How does a helical binder grip a surface where exposed strand backbone, small nonpolar patches and charges of both signs lie side by side? Backbone groups need hydrogen-bond partners to replace the water they give up, while nonpolar patches need side chains that fit closely. This is the problem posed by a cupin domain-containing protein from Purpureocillium.

Target: MKLGLLVPCVWATATLGSAQHEHLRLNAVVSRADGAAAFECWEMATPFQQYPTTGQAISGLAQVSNVSYVVLPARSNEGIHKPPHPMFFALLSGQAHITLPRGKDELWVTGGVDGLIVANDVTGEGHITEYPMDKPSVALQIPFSDGKPPAHRVLHAGPCSREDMDANTSIDQDASHRKHELRAQG

Starting binder, 65 residues: NANERYDRSVARMTPGQKAKKRAQLRDQIATARRLLREAGGDRKLRRMARKYLRMYKRRLRKVSQ

Computed backbone of the complex, before any changes:
Amino acid sequence: MKLGLLVPCVWATATLGSAQHEHLRLNAVVSRADGAAAFECWEMATPFQQYPTTGQAISGLAQVSNVSYVVLPARSNEGIHKPPHPMFFALLSGQAHITLPRGKDELWVTGGVDGLIVANDVTGEGHITEYPMDKPSVALQIPFSDGKPPAHRVLHAGPCSREDMDANTSIDQDASHRKHELRAQG
Amino acid sequence: NANERYDRSVARMTPGQKAKKRAQLRDQIATARRLLREAGGDRKLRRMARKYLRMYKRRLRKVSQ
Repeated sequence: MKLGLLVPCVWATATLGSAQHEHLRLNAVVSRADGAAAFECWEMATPFQQYPTTGQAISGLAQVSNVSYVVLPARSNEGIHKPPHPMFFALLSGQAHITLPRGKDELWVTGGVDGLIVANDVTGEGHITEYPMDKPSVALQIPFSDGKPPAHRVLHAGPCSREDMDANTSIDQDASHRKHELRAQG
Repeated sequence: NANERYDRSVARMTPGQKAKKRAQLRDQIATARRLLREAGGDRKLRRMARKYLRMYKRRLRKVSQ
């Protein structure tokens, strides 16, 4: 019997970095079939990509158009209202307190890392927004160009938890620092 | 206060901006009235809807002067 040698060439593309990586999680305001607005915690379908010197990003998060820069007066109340179309609302500074005509859920949005939400309650009753700080709040309104939010799944009903939101800024700091230290020693 | 800030903003509106604001406020009034009709025994919803209805009516009056 002749000897056969099979060495499988494992050109298997290594899934790099933190590819078991996390998805972006956002608070969304939605319309229910009965017309009441509600909160949901969404998980975006496109995952974070890791970049060795940049961190992590989601390329192509959404197609958008007609971005508005808005300044909301100190201690103002917009009342019950609906977004004119589905959009990101990105609070750059200040604070928004969002409540619903029905139910107990509420959402505090503070400018900065947790300032990005989806407003998708384009039908029904809408929601209530107050800006309670003594200084103006500043936001971007970022409509989705096709009138639909980006691909997502509903992680759960109600607002995202602190744990949900904290996951958004998790990156692999140790792997990056280990590479840098090895190179510096060598 | 919020009423004073609103009144100052109305003083600076163009006729077109005032017309748009009136249309928005009429829609908000209709929504608040619908919530009152549908509230039944929900006291919190009724109180909230009445609060906002008063606010919208005042704002509509000011922008219509």

The site follows a target strand from R75 to H81 and includes strand residues I128 and E130, with P73, A74, K82, P101, R102 and E125 in loops. All structures here are modeled, and every effect on binding is an estimate untested by experiment. Each trial is compared with the incumbent, the best design so far.

## Trial 1

What does Q28->R + L35->F do to the binder's second helix?

Result: A large predicted loss. Binder Q28 hydrogen-bonds to the backbone of target E78 and I80, while L35 rests against target P101 and E125. The variant has no reliable placement, and either larger side chain could be responsible.

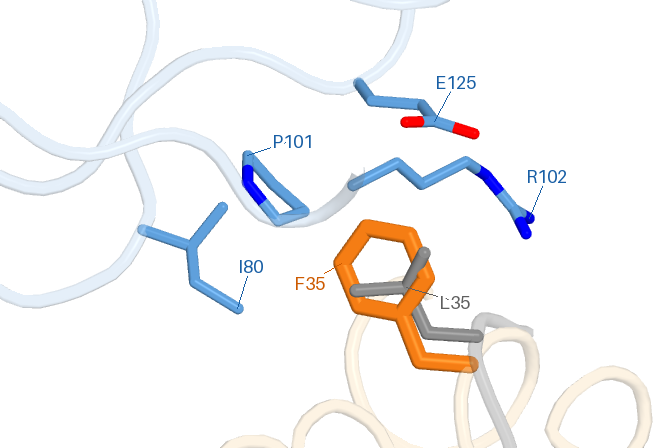
L35->F beside target I80, P101, R102 and E125, with the old side chain gray, the new one orange and target residues blue. The close-ups each come from a single predicted structure, whose polar contacts are dashed; the discussion ignores those that don't recur across predictions.

## Trial 2

How does R5->W + L45->W fare, in the first and third helices?

Result: It is far inferior by the score. Binder R5 donates hydrogen bonds to the backbone of target A74 and R75, and L45 lies against target R102. No dependable complex emerges, perhaps because one or both rigid indoles fit poorly.

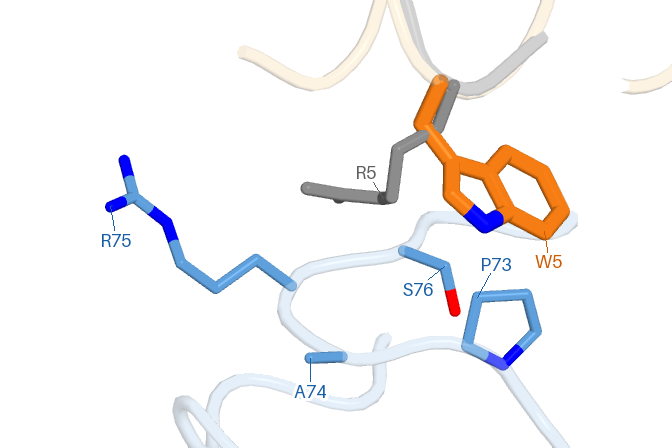
R5->W, laid onto the earlier design's pose, near target P73, A74, R75 and S76.

## Trial 3

What follows from R5->K + Y52->M?

Result: The binder is much less likely to bind, by the model. Its third-helix Y52 hydrogen-bonds to target N77 and covers N77, G79, I80 and I128. Methionine lacks both ring and hydroxyl, while lysine keeps arginine's charge with fewer donors. Either might explain the uncertain docking.

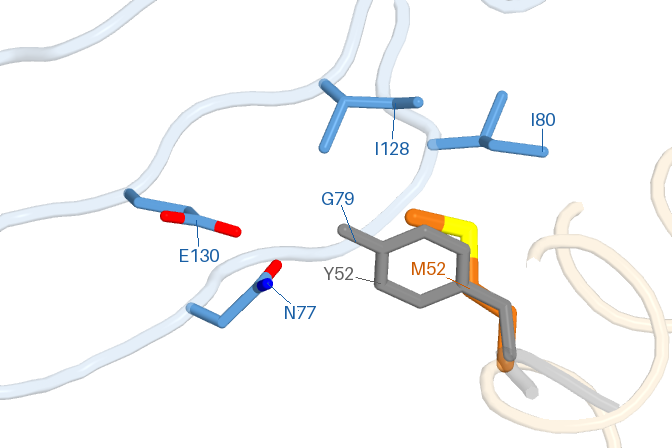
Y52->M among target N77, G79, I80, I128 and E130.

## Trial 4

What about Q28->E + K51->Y?

Result: The pair is expected to reduce affinity sharply. Glutamate has glutamine's shape but cannot donate a hydrogen bond to the target backbone. Binder K51, in the third helix, only grazes target E130. Position 28 is the likelier culprit, although the pairing and the unresolved pose leave that open.

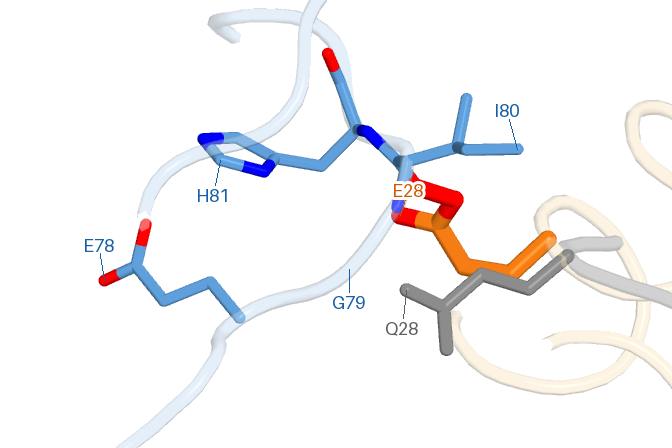
Q28->E beside target E78, G79, I80 and H81.

## Trial 5

How does the binder respond to A30->R + M55->R?

Result: With a large predicted loss. Its second-helix A30 makes no lasting target contact, and third-helix M55 just brushes target N77 and G79. These sparse contacts do not explain why the model can no longer place the binder.

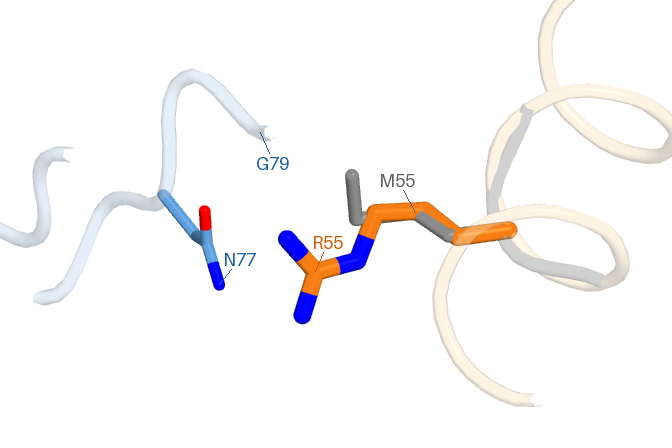
M55->R, laid onto the earlier design's pose, near target N77 and G79.

## Trial 6

What does Q28->M do alone?

Result: It is far inferior by the score. Methionine is similar in length to glutamine but has no amide to pair with the backbone of target E78 and I80. With no trustworthy pose remaining, this single replacement suggests that those hydrogen bonds anchor the binder.

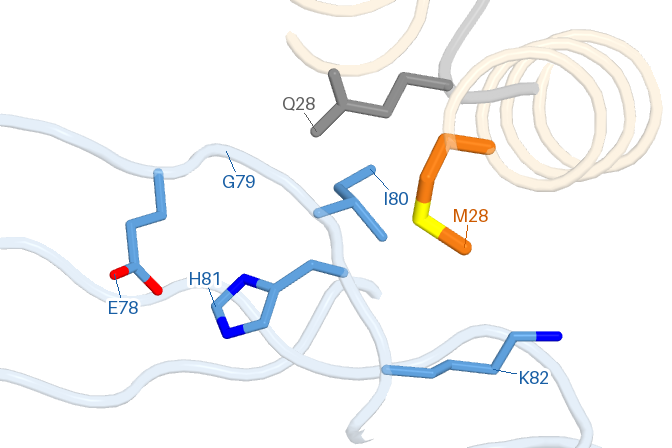
Q28->M beside target E78, G79, I80, H81 and K82.

## Trial 7

Where does Y56->L + R59->S lead, late in the third helix?

Result: To a steep drop in predicted affinity. Binder Y56 lies over target G79 and hydrogen-bonds to the I80 backbone, while R59 bonds to the N77 backbone. Leucine has no flat ring and serine has little reach, so either could leave the binder without a settled position.

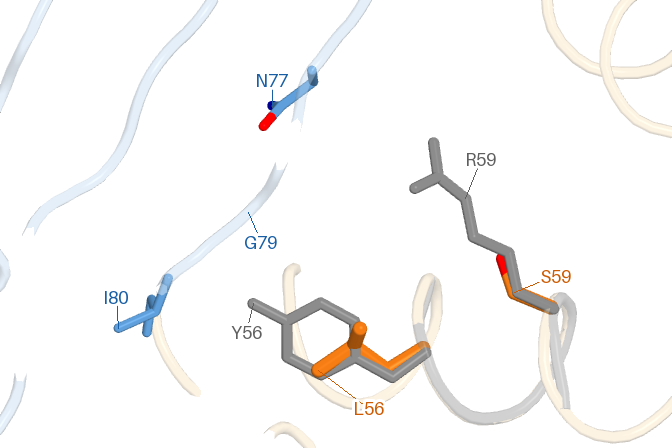
Y56->L and R59->S, laid onto the earlier design's pose, near target N77, G79 and I80.

## Trial 8

And L45->W + Y52->T?

Result: The variant is much less likely to bind, by the model, and its placement is uncertain. Threonine keeps a hydroxyl but is probably too short to span target N77 to I128 as tyrosine does. Tryptophan beside target R102 may also contribute.

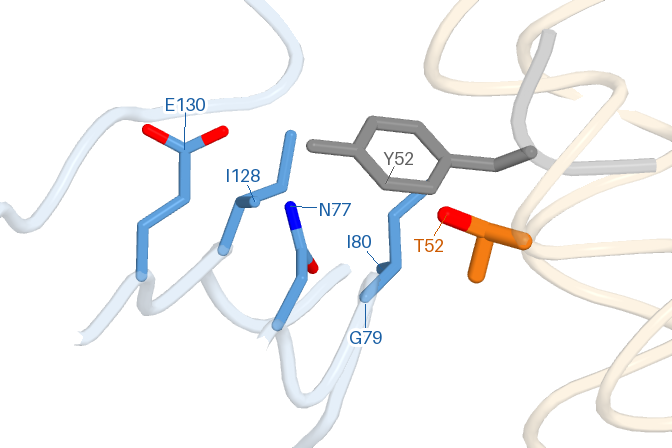
Y52->T among target N77, G79, I80, I128 and E130.

## Trial 9

What comes of M48->G + Y56->V, both in the third helix?

Result: A large predicted loss, with no convincing complex. Binder M48 nestles against target P101 and I128. Glycine removes that contact surface, valine offers less cover for target G79, and both tend to weaken helices. Their effects cannot be separated.

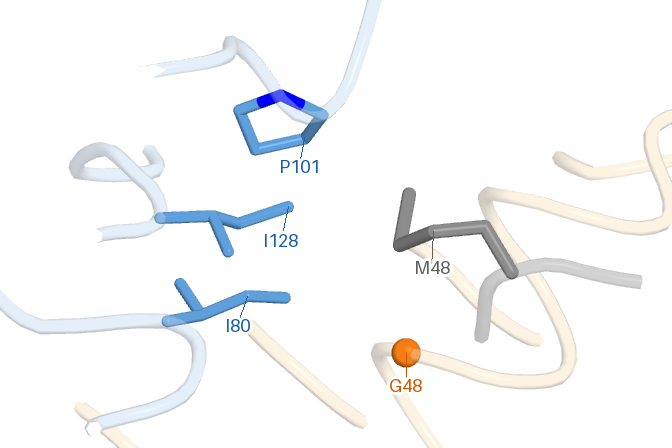
M48->G near target I80, P101 and I128.

## Trial 10

What is the effect of L35->Y?

Result: It is expected to reduce affinity greatly. Leucine sits against target P101 and E125, whereas the tyrosine variant finds no dependable pose. A compact aliphatic group apparently fits this space better than a long aromatic one.

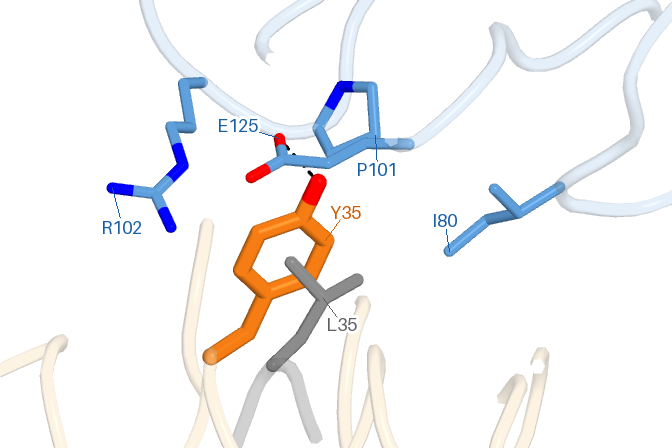
L35->Y among target I80, P101, R102 and E125.

## Trial 11

How does R33->E + L45->M compare?

Result: It is superior by the score and becomes the incumbent. Second-helix position 33 has no persistent target contact before or after. Binder M45 still lies against target R102, which L35 now touches too. Flexible methionine may accommodate the arginine better, but the charge reversal at 33 could also matter.

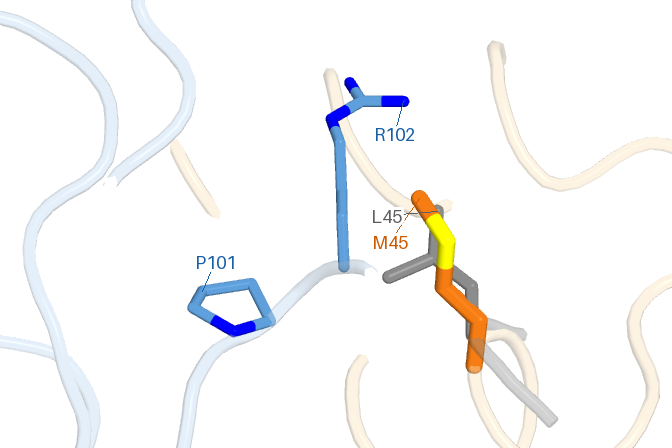
L45->M beside target P101 and R102.

## Trial 12

What does D27->E do in the second helix?

Result: Predicted affinity is essentially unchanged, and the incumbent stays. Both acids form a salt bridge with target K82, whose flexible side chain presumably absorbs the extra length.

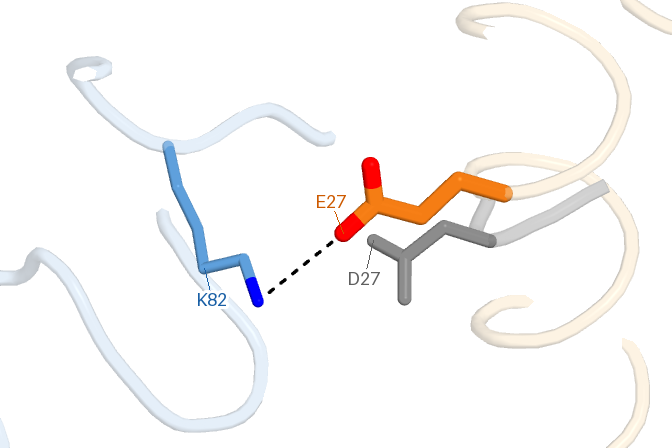
D27->E beside target K82.

## Trial 13

What happens with Y56->F?

Result: A large predicted gain, and a new incumbent. Tyrosine's hydrogen bond to the target I80 backbone disappears, and phenylalanine settles against G79 and I80. Glycine leaves room for a flat ring, and the hydroxyl may have cost more in lost hydration or awkward positioning than its bond repaid.

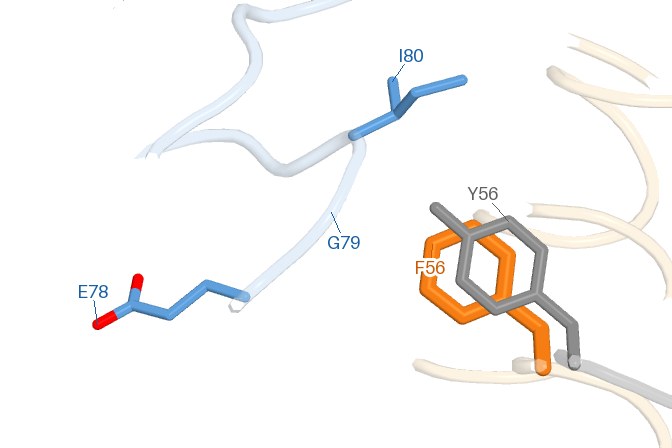
Y56->F beside target E78, G79 and I80.

## Trial 14

How does L35->A fare?

Result: It is far inferior by the score. In the incumbent, binder L35 touches target P101 and R102; with alanine, the docking becomes unreliable. Since tyrosine also loses here, the space seems to need a medium-sized side chain.

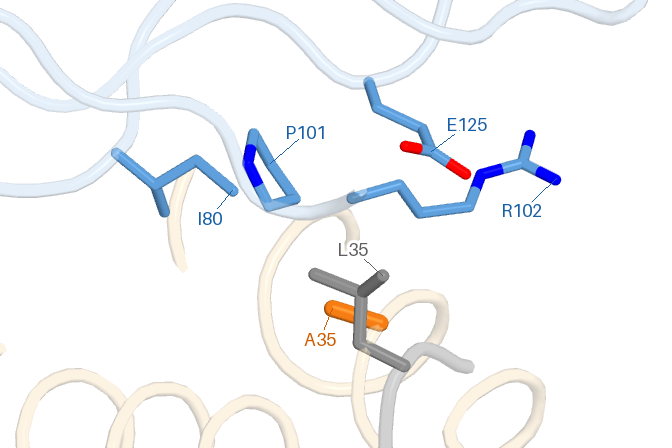
L35->A among target I80, P101, R102 and E125.

## Trial 15

What does A2->M + R5->Q do in the first helix?

Result: The pair is expected to enhance affinity and is carried forward. Binder M2 reaches target N77, where alanine had no consistent contact. Q5 preserves the arginine's contact with target P73 and hydrogen bond to the A74 backbone, so positive charge seems dispensable there. Binder L35 also regains contact with target E125. Neither replacement can claim the credit alone.

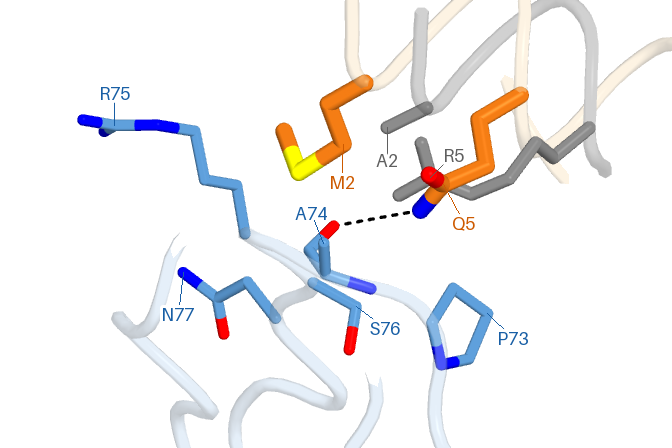
R5->Q and A2->M near target P73, A74, R75, S76 and N77.

## Trial 16

What follows from M2->F + F56->Y?

Result: The binder is much less likely to bind, by the model, and the incumbent stands. The contacts of M2 with target N77, and of F56 with G79 and I80, give way to an uncertain pose. Restoring the hydroxyl plausibly undoes trial 13, though the ring at position 2 may hurt too.

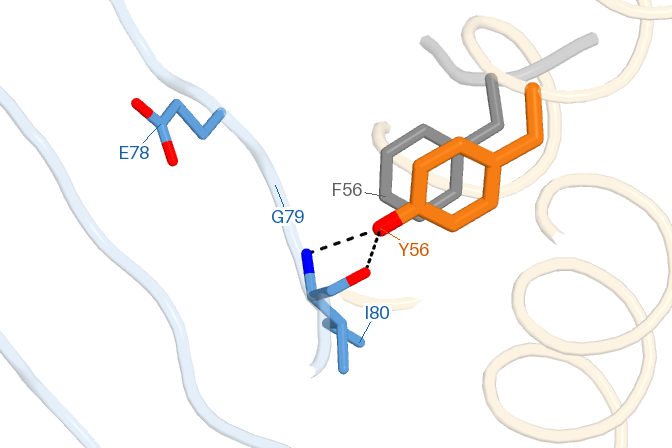
F56->Y beside target E78, G79 and I80.

## What the target wants

The best design comes from trial 15 and carries A2->M + R5->Q + R33->E + L45->M + Y56->F. It is far superior to the start by the score, with a confidently modeled interface.

Final binder: NMNEQYDRSVARMTPGQKAKKRAQLRDQIATAERLLREAGGDRKMRRMARKYLRMFKRRLRKVSQ

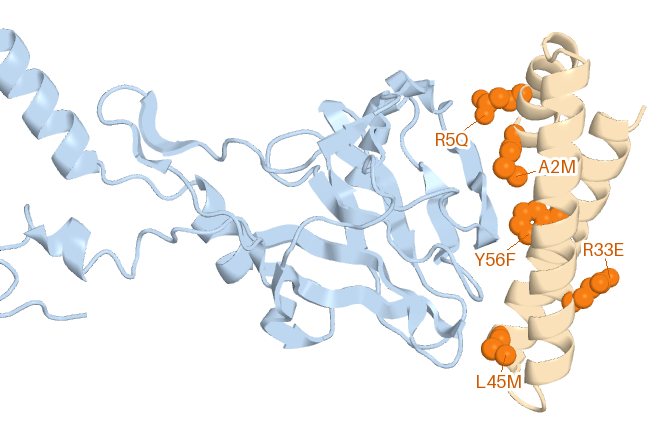
The final complex, with the target pale blue, the binder pale orange and side chains that differ from the start as orange spheres.

The predictions favor a binder that both hydrogen-bonds to the target strand and covers it. Single replacements give the firmest guidance: an amide at binder position 28 for the E78 and I80 backbone, leucine at 35 against P101, and phenylalanine at 56 over G79 and I80. Either acid serves at 27, opposite K82.

Less directly, they favor keeping binder Y52, which in the final model spans the target's N77 to I128 patch and hydrogen-bonds to N77 and E130. Binder Q5 and R59 supply backbone hydrogen bonds, and E38 forms a salt bridge with target R102, although it also lies near the like-charged E125. Methionines at 2, 45, 48 and 55 provide flexible nonpolar cover.

The models argue against removing the amide at 28, putting alanine or tyrosine at 35, or keeping the hydroxyl at 56. Tryptophan at 5 or 45 and smaller residues at 48, 52, 56 or 59 also look unfavorable, though only in paired replacements.